Designing a nanobody against YhcF

The target is YhcF, a GntR-family DNA-binding transcriptional regulator from Sphingobacterium, and the sequence used here may be just one domain of it.

Target sequence: MLFTSDKPIYQQLVELIQIDILENKWPEGERVPSVRELAGNLEVNPGTVMRAYEQLQEEQILFNLRGRGLFVAEHAKAIILKSQQRYMIELEMPNFIKKMKQLDISIEEFIKQHNQS

Starting nanobody sequence: QVQLQESGGGLVQAGGSLRLSCAASGRSGILAEMGWYRQAPGKERELVATITVFGSTNYADSVRGRFTIARDNAKNTVYLQMNSLNPEDTAVYYCNAIVLNDETDRSEPYWGQGTQVTVSS

Predicted complex (target, then binder):
Amino acid sequence: MLFTSDKPIYQQLVELIQIDILENKWPEGERVPSVRELAGNLEVNPGTVMRAYEQLQEEQILFNLRGRGLFVAEHAKAIILKSQQRYMIELEMPNFIKKMKQLDISIEEFIKQHNQS
Amino acid sequence: QVQLQESGGGLVQAGGSLRLSCAASGRSGILAEMGWYRQAPGKERELVATITVFGSTNYADSVRGRFTIARDNAKNTVYLQMNSLNPEDTAVYYCNAIVLNDETDRSEPYWGQGTQVTVSS
Repeated sequence: MLFTSDKPIYQQLVELIQIDILENKWPEGERVPSVRELAGNLEVNPGTVMRAYEQLQEEQILFNLRGRGLFVAEHAKAIILKSQQRYMIELEMPNFIKKMKQLDISIEEFIKQHNQS
Repeated sequence: QVQLQESGGGLVQAGGSLRLSCAASGRSGILAEMGWYRQAPGKERELVATITVFGSTNYADSVRGRFTIARDNAKNTVYLQMNSLNPEDTAVYYCNAIVLNDETDRSEPYWGQGTQVTVSS
């Protein structure tokens, strides 16, 4: 689920920006809005945007060009996809399978039904 | 608290069009996602379309190509253009918004009261 109450909102903002990058709303290699510009547009505390941008830089999805601002990395989509695949495989899928077992839902039957859709 | 005001529902003949609107007021954070869900009699509420604050869209397969969601961030309003309507589109349509509240550090869903769309054959 994209939006859940169990994550800080700066993390949910990170995920929104990742969607934008994947859908070419923020193209690779191009400049992103400054912290101040984005916070103003979203009507949110600049600290929230700053925290989100710091995480995206730590993940090498954004990078800083001295005197030019922040940019989307040339391989940002690949990084995002790999990170989302890891998160799904290591966290979401195990929890989903655990819930299916608790509800007595057959994993094998679910897969068969989805493959026929 | 965020309040959602829907409009644009009604009765229309098959093949016709309707445009739904939903305006959000009382904003207390990022309107991260807005969208439309629908519930037909005897069925569960289902996704129709969503749009993020940055413009990324998602559509149910049953409406893809016929419905278009759009958003005006300056007005905090989401629109659903529904074309080529058929009787299976008959439902109560609910506006939904997901707000990222930076005061509480929580995401919060909000729902409208719903607007009836009826498609006659």

The site on the target combines an N-terminal loop (L2 to P8), a helix (I9 to E23), the loop residues K25 and W26, and a stretch from L38 to T48. It offers hydrophobic side chains such as F3, L16 and L42, acidic ones such as D20 and E43, and backbone groups available for hydrogen bonding.

The binder is a 121-residue nanobody that meets this site with its three variable loops, CDR1, CDR2 and CDR3. Positions are counted sequentially along each chain, without an antibody numbering scheme. Every edit is in the binder, and each design is built from and compared with the best design so far, initially the starting sequence. All structures and binding effects here are computed, not measured, and may be mistaken.

Design 1 changes S to I at position 56 in CDR2. The serine hydrogen-bonds to the target's D20 and rests against its E23. How does a hydrophobic side chain fare here?

Prediction: The edit is predicted to be strongly deleterious and is dropped. The model finds no reliable placement for the binder, so new contacts cannot be read. Isoleucine has no hydroxyl to offer D20, and it probably puts a greasy group beside acids that prefer polar company.

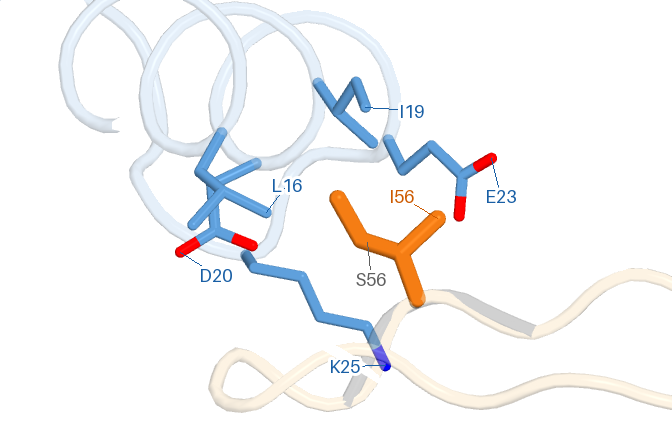
S to I at binder position 56 near the target's D20 and E23, with the old side chain gray, the new one orange and target residues blue. In every panel, a dashed line is a polar contact in that particular model; the text counts only contacts that most of the models share.

Design 2 changes D to E at position 102 in CDR3. The aspartate touches the target's V44 and hydrogen-bonds to the backbone of its N45. What does an extra methylene do?

Prediction: This design is far less likely to bind, by the model, and is set aside with its pose uncertain. The charge is the same, so the longer reach may fit poorly with the rest of this particular sequence.

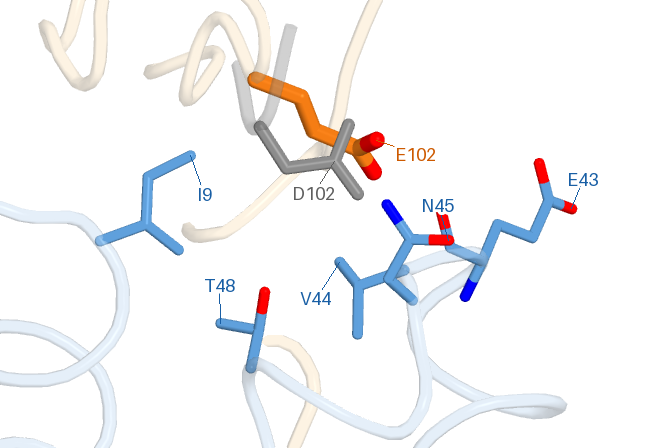
D to E at binder position 102, with the target's I9, V44 and N45.

Design 3 changes A to L at position 32 in CDR1, where the alanine lies against the target's F3. What follows from enlarging this hydrophobic contact?

Prediction: The leucine version underperforms badly in silico, with no settled binding mode, so alanine stays. Leucine suits an aromatic ring chemically, but there may be room for little more than a methyl group.

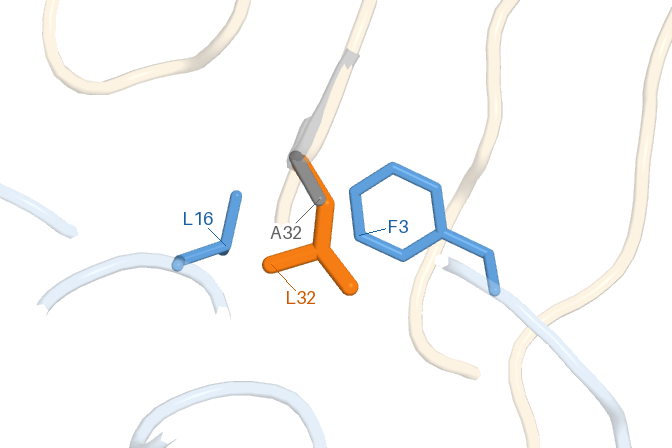
A to L at binder position 32, beside the target's F3 and L16.

Design 4 changes F to M at position 54 in CDR2. The phenylalanine nestles among the target's L16, I17, D20, W26, L38 and L42. How does methionine compare?

Prediction: The edit is predicted to diminish binding sharply and is not kept. No dependable complex emerges. A flexible chain probably fills this mostly hydrophobic pocket less well than a broad, rigid ring.

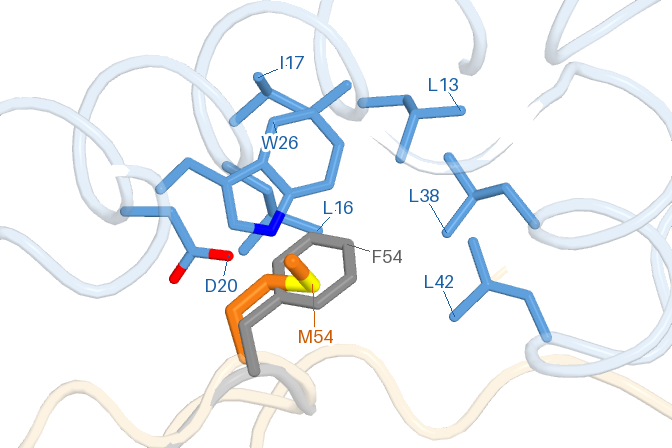
F to M at binder position 54, among the target's L16, I17, W26, L38 and L42.

Design 5 changes D to K at position 105 in CDR3. The aspartate sits against the target's P8 and hydrogen-bonds to the backbone of its I9. What happens when the charge is reversed?

Prediction: Binding becomes much less likely in the model, which cannot place the binder with confidence, and aspartate is retained. A carboxylate can accept a hydrogen bond from a backbone NH at the start of a helix. Lysine's amine cannot, which may explain the loss.

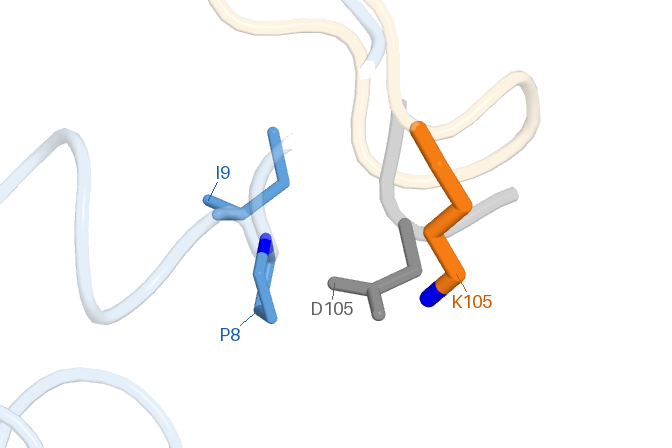
D to K at binder position 105, next to the target's P8 and I9.

Design 6 changes S to R at position 56, again replacing the serine that meets the target's D20 and E23. What does a positive charge do beside these acids?

Prediction: Arginine is predicted to be highly deleterious, leaves the pose unresolved and is discarded. Although the charges are complementary, the side chain may be too long for a spot where serine already reaches its partner.

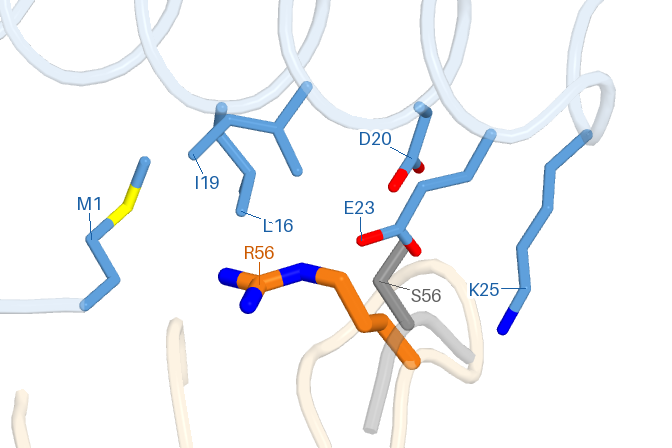
S to R at binder position 56, with the target's I19, D20, E23 and K25.

Design 7 changes G to W at position 29 in CDR1 and N to H at position 101 in CDR3. The glycine only grazes the target's L42, as the asparagine does its I9. What comes of putting rings at these margins?

Prediction: The pair greatly underperforms in silico, yielding no trustworthy pose, and neither edit is kept. Tryptophan could crowd the interface or restrict a backbone that needs glycine's freedom, but the histidine could also be responsible.

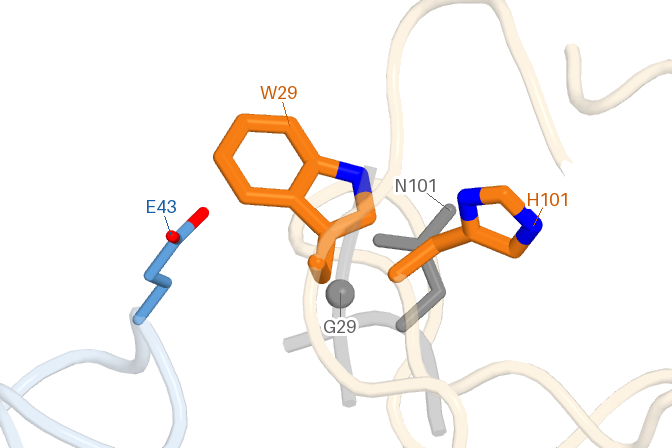
The design with G to W at binder position 29 and N to H at position 101, shown with the target's E43.

Design 8 changes S to V at position 56. With the serine bonded to the target's D20 and touching its E23, how does a compact nonpolar replacement do?

Prediction: Valine is predicted to diminish binding severely, again without a clear pose, so serine remains. Taken with isoleucine and arginine, this suggests that the position needs small size, a hydroxyl, or both.

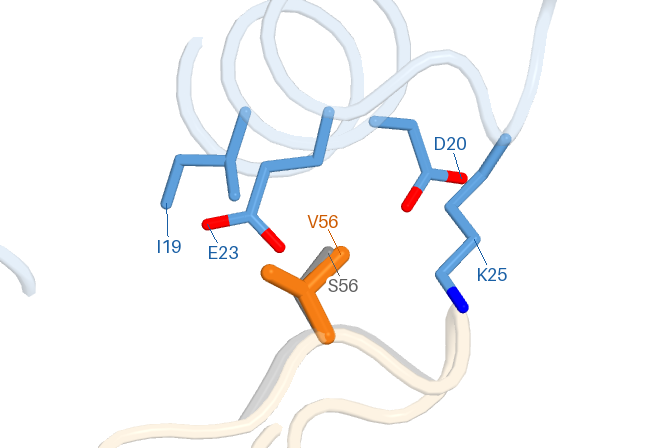
S to V at binder position 56, near the target's D20 and E23.

Design 9 changes L to I at position 100 in CDR3. The leucine fits against the target's F3, I9 and Q12. What is the effect of moving the side chain's branch point?

Prediction: The isomer is much less likely to bind, by the model, and is dropped, having no well-defined position on the target. Hydrophobicity hardly changes, so shape is the likely issue: branching next to the backbone may spoil the fit or alter the loop.

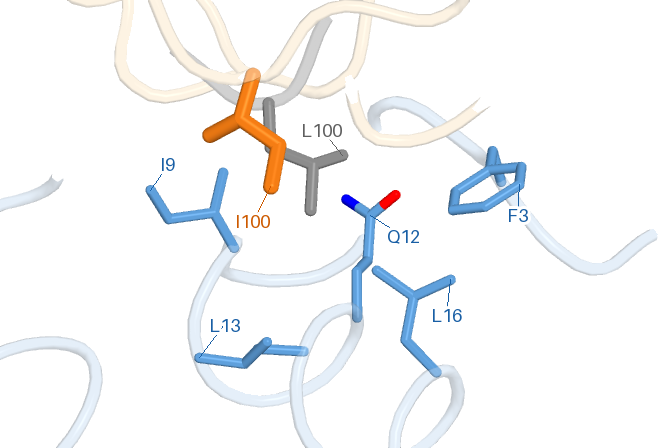
L to I at binder position 100, facing the target's F3, I9 and Q12.

Design 10 changes T to R at position 52 in CDR2, where the threonine touches the target's L16. How does a long, charged side chain fare here?

Prediction: The edit is predicted to be beneficial, and this becomes the best design so far. The arginine still lies against the target's L16 and shows no salt bridge, so the contacts do not explain the gain. Its aliphatic stem may cover the leucine while its charge complements the nearby acidic surface.

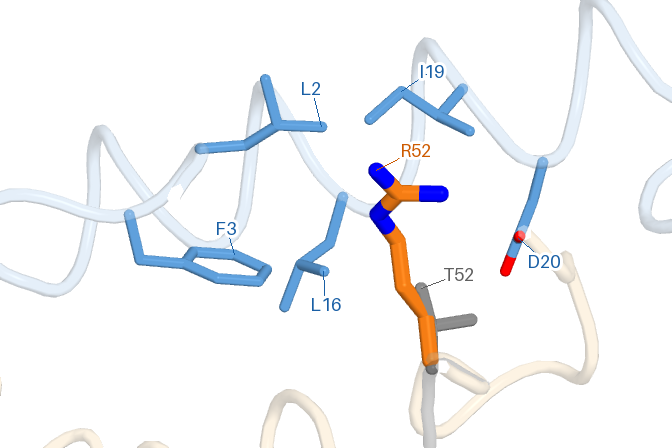
T to R at binder position 52, with the target's L2, F3, L16 and D20.

Design 11 changes F to L at position 54 and I to V at position 98 in CDR3. The phenylalanine now contacts the target's L13, L16, D20, W26, L38 and L42, and the isoleucine touches its F3. What results from trimming both?

Prediction: This design falls far behind in silico, without a credible pose, and is set aside. Either edit could leave a gap in the hydrophobic packing, and their effects cannot be separated.

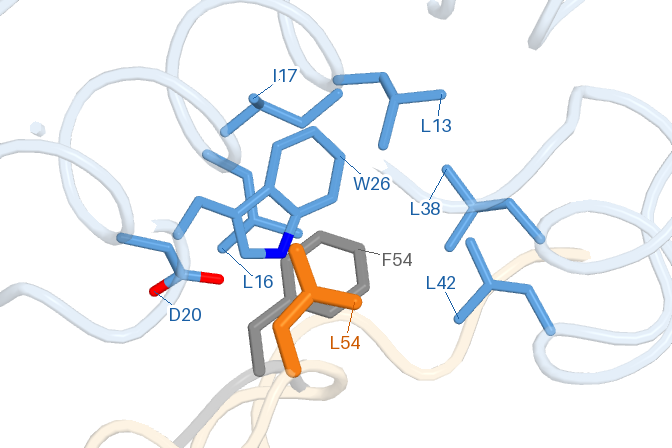
F to L at binder position 54, among the target's L13, L16, W26, L38 and L42.

Design 12 changes F to K at position 54 alone, replacing the ring that lies among the target's leucines, W26 and D20. How does lysine do in this setting?

Prediction: The model expects a steep drop in binding and offers no firm pose, so phenylalanine stays. Any attraction to the target's D20 probably cannot repay losing the ring and bringing a charge into a largely nonpolar pocket.

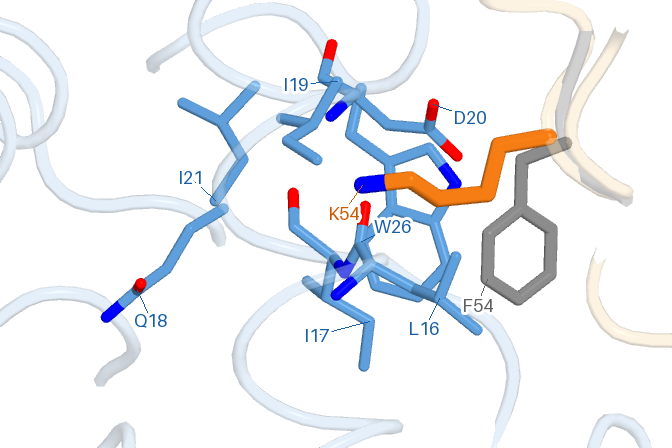
F to K at binder position 54, near the target's L16, I17, D20 and W26.

Design 13 changes D to E at position 102, this time in a binder carrying R52. The aspartate here touches the target's I9 and V44 and hydrogen-bonds to its N45 backbone. What does the longer acid do now?

Prediction: It is predicted to boost binding and joins R52 in the best design so far. Glutamate keeps those contacts and also rests against N45, while the binder's R106 gains contact with the target's S5, including a hydrogen bond to its backbone. Design 2 differs only at position 52, so the edit's value depends on context. Perhaps R52 steadies a pose in which the extra length is useful.

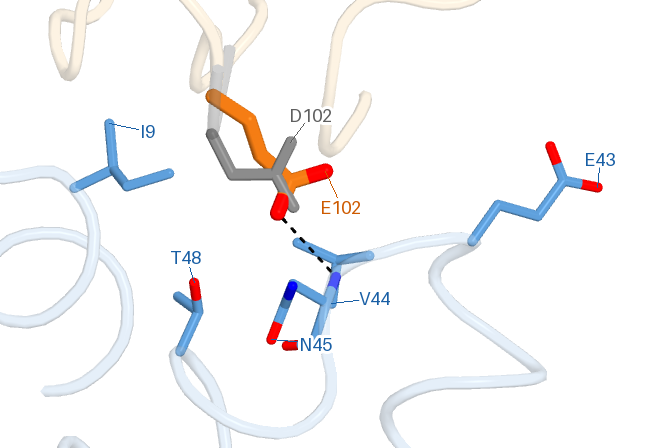
D to E at binder position 102, beside the target's I9, V44 and N45.

Design 14 changes R to K at position 27 in CDR1 and D to G at position 105. The arginine touches the target's E43 and forms a salt bridge with it, and the aspartate meets the target's P8 and I9 backbone. How does this combination fare?

Prediction: Together the edits are predicted to be strongly deleterious, with no reliable complex, and both are dropped. Lysine preserves the charge, whereas glycine removes a hydrogen-bonding side chain and loosens the loop. Position 105 is therefore the likelier cause, though it is not isolated here.

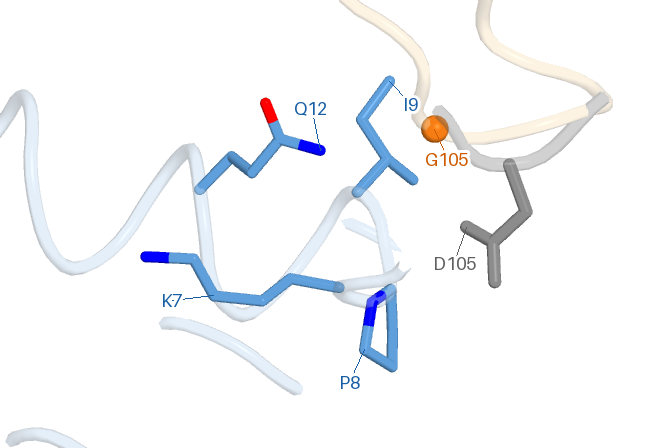
D to G at binder position 105, with the target's K7, P8 and I9.

Design 15 changes R to K at position 52 and D to S at position 105. The arginine lies on the target's L16, and the aspartate engages its P8 and I9 backbone. What happens with a different base and a small neutral side chain?

Prediction: The design underperforms by a wide margin in silico, cannot be placed with confidence and is not carried forward. Serine may be a weaker backbone partner than aspartate, or lysine a poor substitute for arginine, or both.

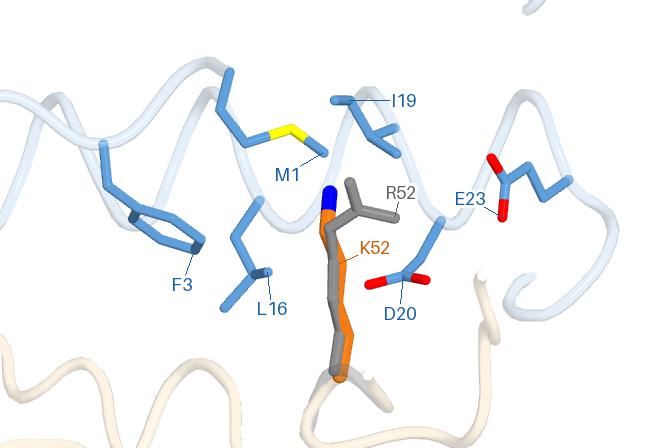
R to K at binder position 52, near the target's F3, L16 and D20.

Design 16 changes R to K at position 27 and P to S at position 109 in CDR3. The arginine touches and pairs with the target's E43, while the proline makes no consistent contact with the target. What do these edits do together?

Prediction: This design is more likely to bind, by the model, and becomes the best design so far with both edits. Lysine keeps the salt bridge to the target's E43, though not the packing, and serine likewise stays clear of the target. The contacts give no evident reason for the gain. Removing proline might let CDR3 relax, but neither edit can be credited alone.

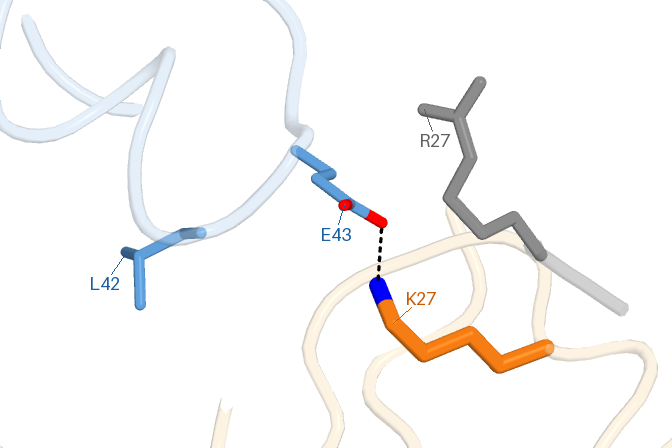
R to K at binder position 27, with the target's L42 and E43.

Design 17 changes R to I at position 52 and E to D at position 102. The arginine now touches the target's L2 and L16, and the glutamate contacts its I9, V44 and N45, bonding to the N45 backbone. How do shorter side chains compare?

Prediction: The pair is predicted to diminish binding greatly and is discarded, its pose undetermined. It removes two residues that each helped when introduced, so either loss could contribute.

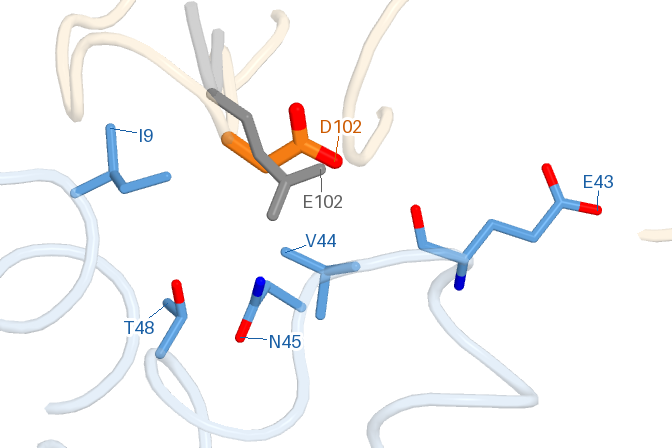
E to D at binder position 102, near the target's I9, V44 and N45.

Design 18 changes R to K at position 52 and L to V at position 100. The arginine contacts the target's L2 and L16, and the leucine its F3, I9 and Q12. What is the effect of these chemically similar replacements?

Prediction: Binding is far less likely in the model, no convincing pose appears, and neither edit is kept. Valine branches beside the backbone, as the isoleucine of design 9 does, and may misfit similarly. Lysine at position 52 is never tested alone, so its share is unknown.

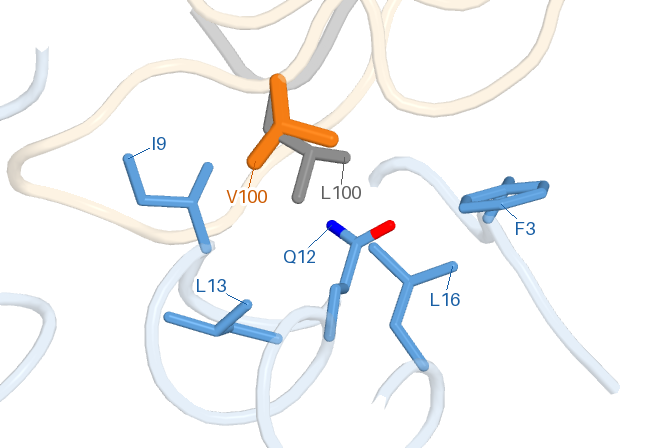
L to V at binder position 100, facing the target's F3, I9 and Q12.

Design 19 changes A to R at position 32, where the alanine still rests on the target's F3. How does arginine fare beside this aromatic ring?

Prediction: The edit is predicted to be very deleterious, leaves the binding mode unclear and is dropped. Arginine can stack on aromatic rings, but its result here, like leucine's, suggests there is too little space.

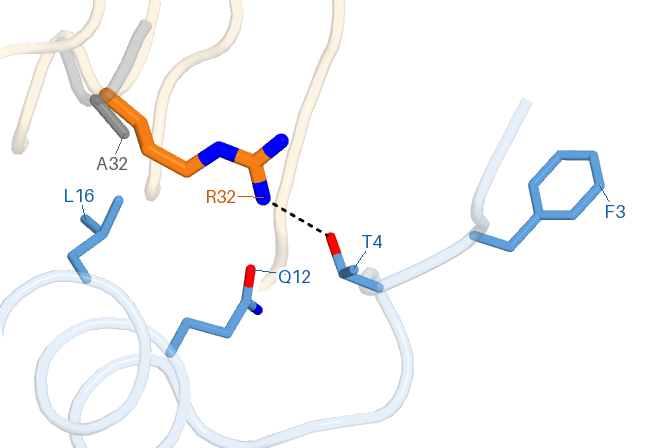
A to R at binder position 32, beside the target's F3, Q12 and L16.

The best design overall is design 16, which carries R to K at position 27, T to R at position 52, D to E at position 102 and P to S at position 109. It far outperforms the starting nanobody in silico, although its predicted interface is only moderately confident.

Final nanobody sequence: QVQLQESGGGLVQAGGSLRLSCAASGKSGILAEMGWYRQAPGKERELVATIRVFGSTNYADSVRGRFTIARDNAKNTVYLQMNSLNPEDTAVYYCNAIVLNEETDRSESYWGQGTQVTVSS

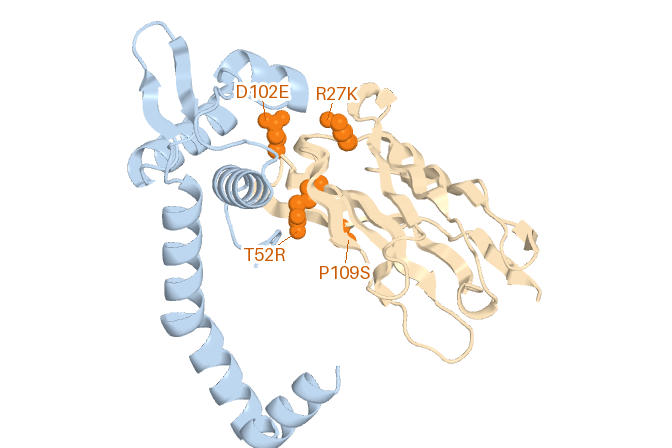
The whole final complex, with the target pale blue, the binder pale orange and the side chains that differ from the start as orange spheres.

For this target, the predictions favor a closely fitted hydrophobic center. The binder's aromatic F54 occupies the pocket formed by the target's L13, I17, W26, L38 and L42, with the binder's I30 and V53 also covering L42. Around the target's F3 sit the binder's A32, E33, I98 and L100. Here the predictions favor a small residue at position 32 and leucine's particular shape at position 100.

Around that center they favor specific polar partners: serine at binder position 56 for the target's D20 and E23, aspartate at 105 for its I9 backbone, and arginine at 52 along its L2 and L16. Glutamate at 102 suits the target's N45 backbone, but is favored only with R52 present. A positive residue at 27 pairs with the target's E43, and the binder's R106 and S107, though never varied, hydrogen-bond to the backbone of the target's N-terminal loop.

The predictions argue against bulk at binder position 32, loss of the ring at 54, larger or nonpolar residues at 56, branching beside the backbone at 100 and loss of the acid at 105. They also caution against adding a positive charge just because a target acid is close, since the side chain must fit the space as well.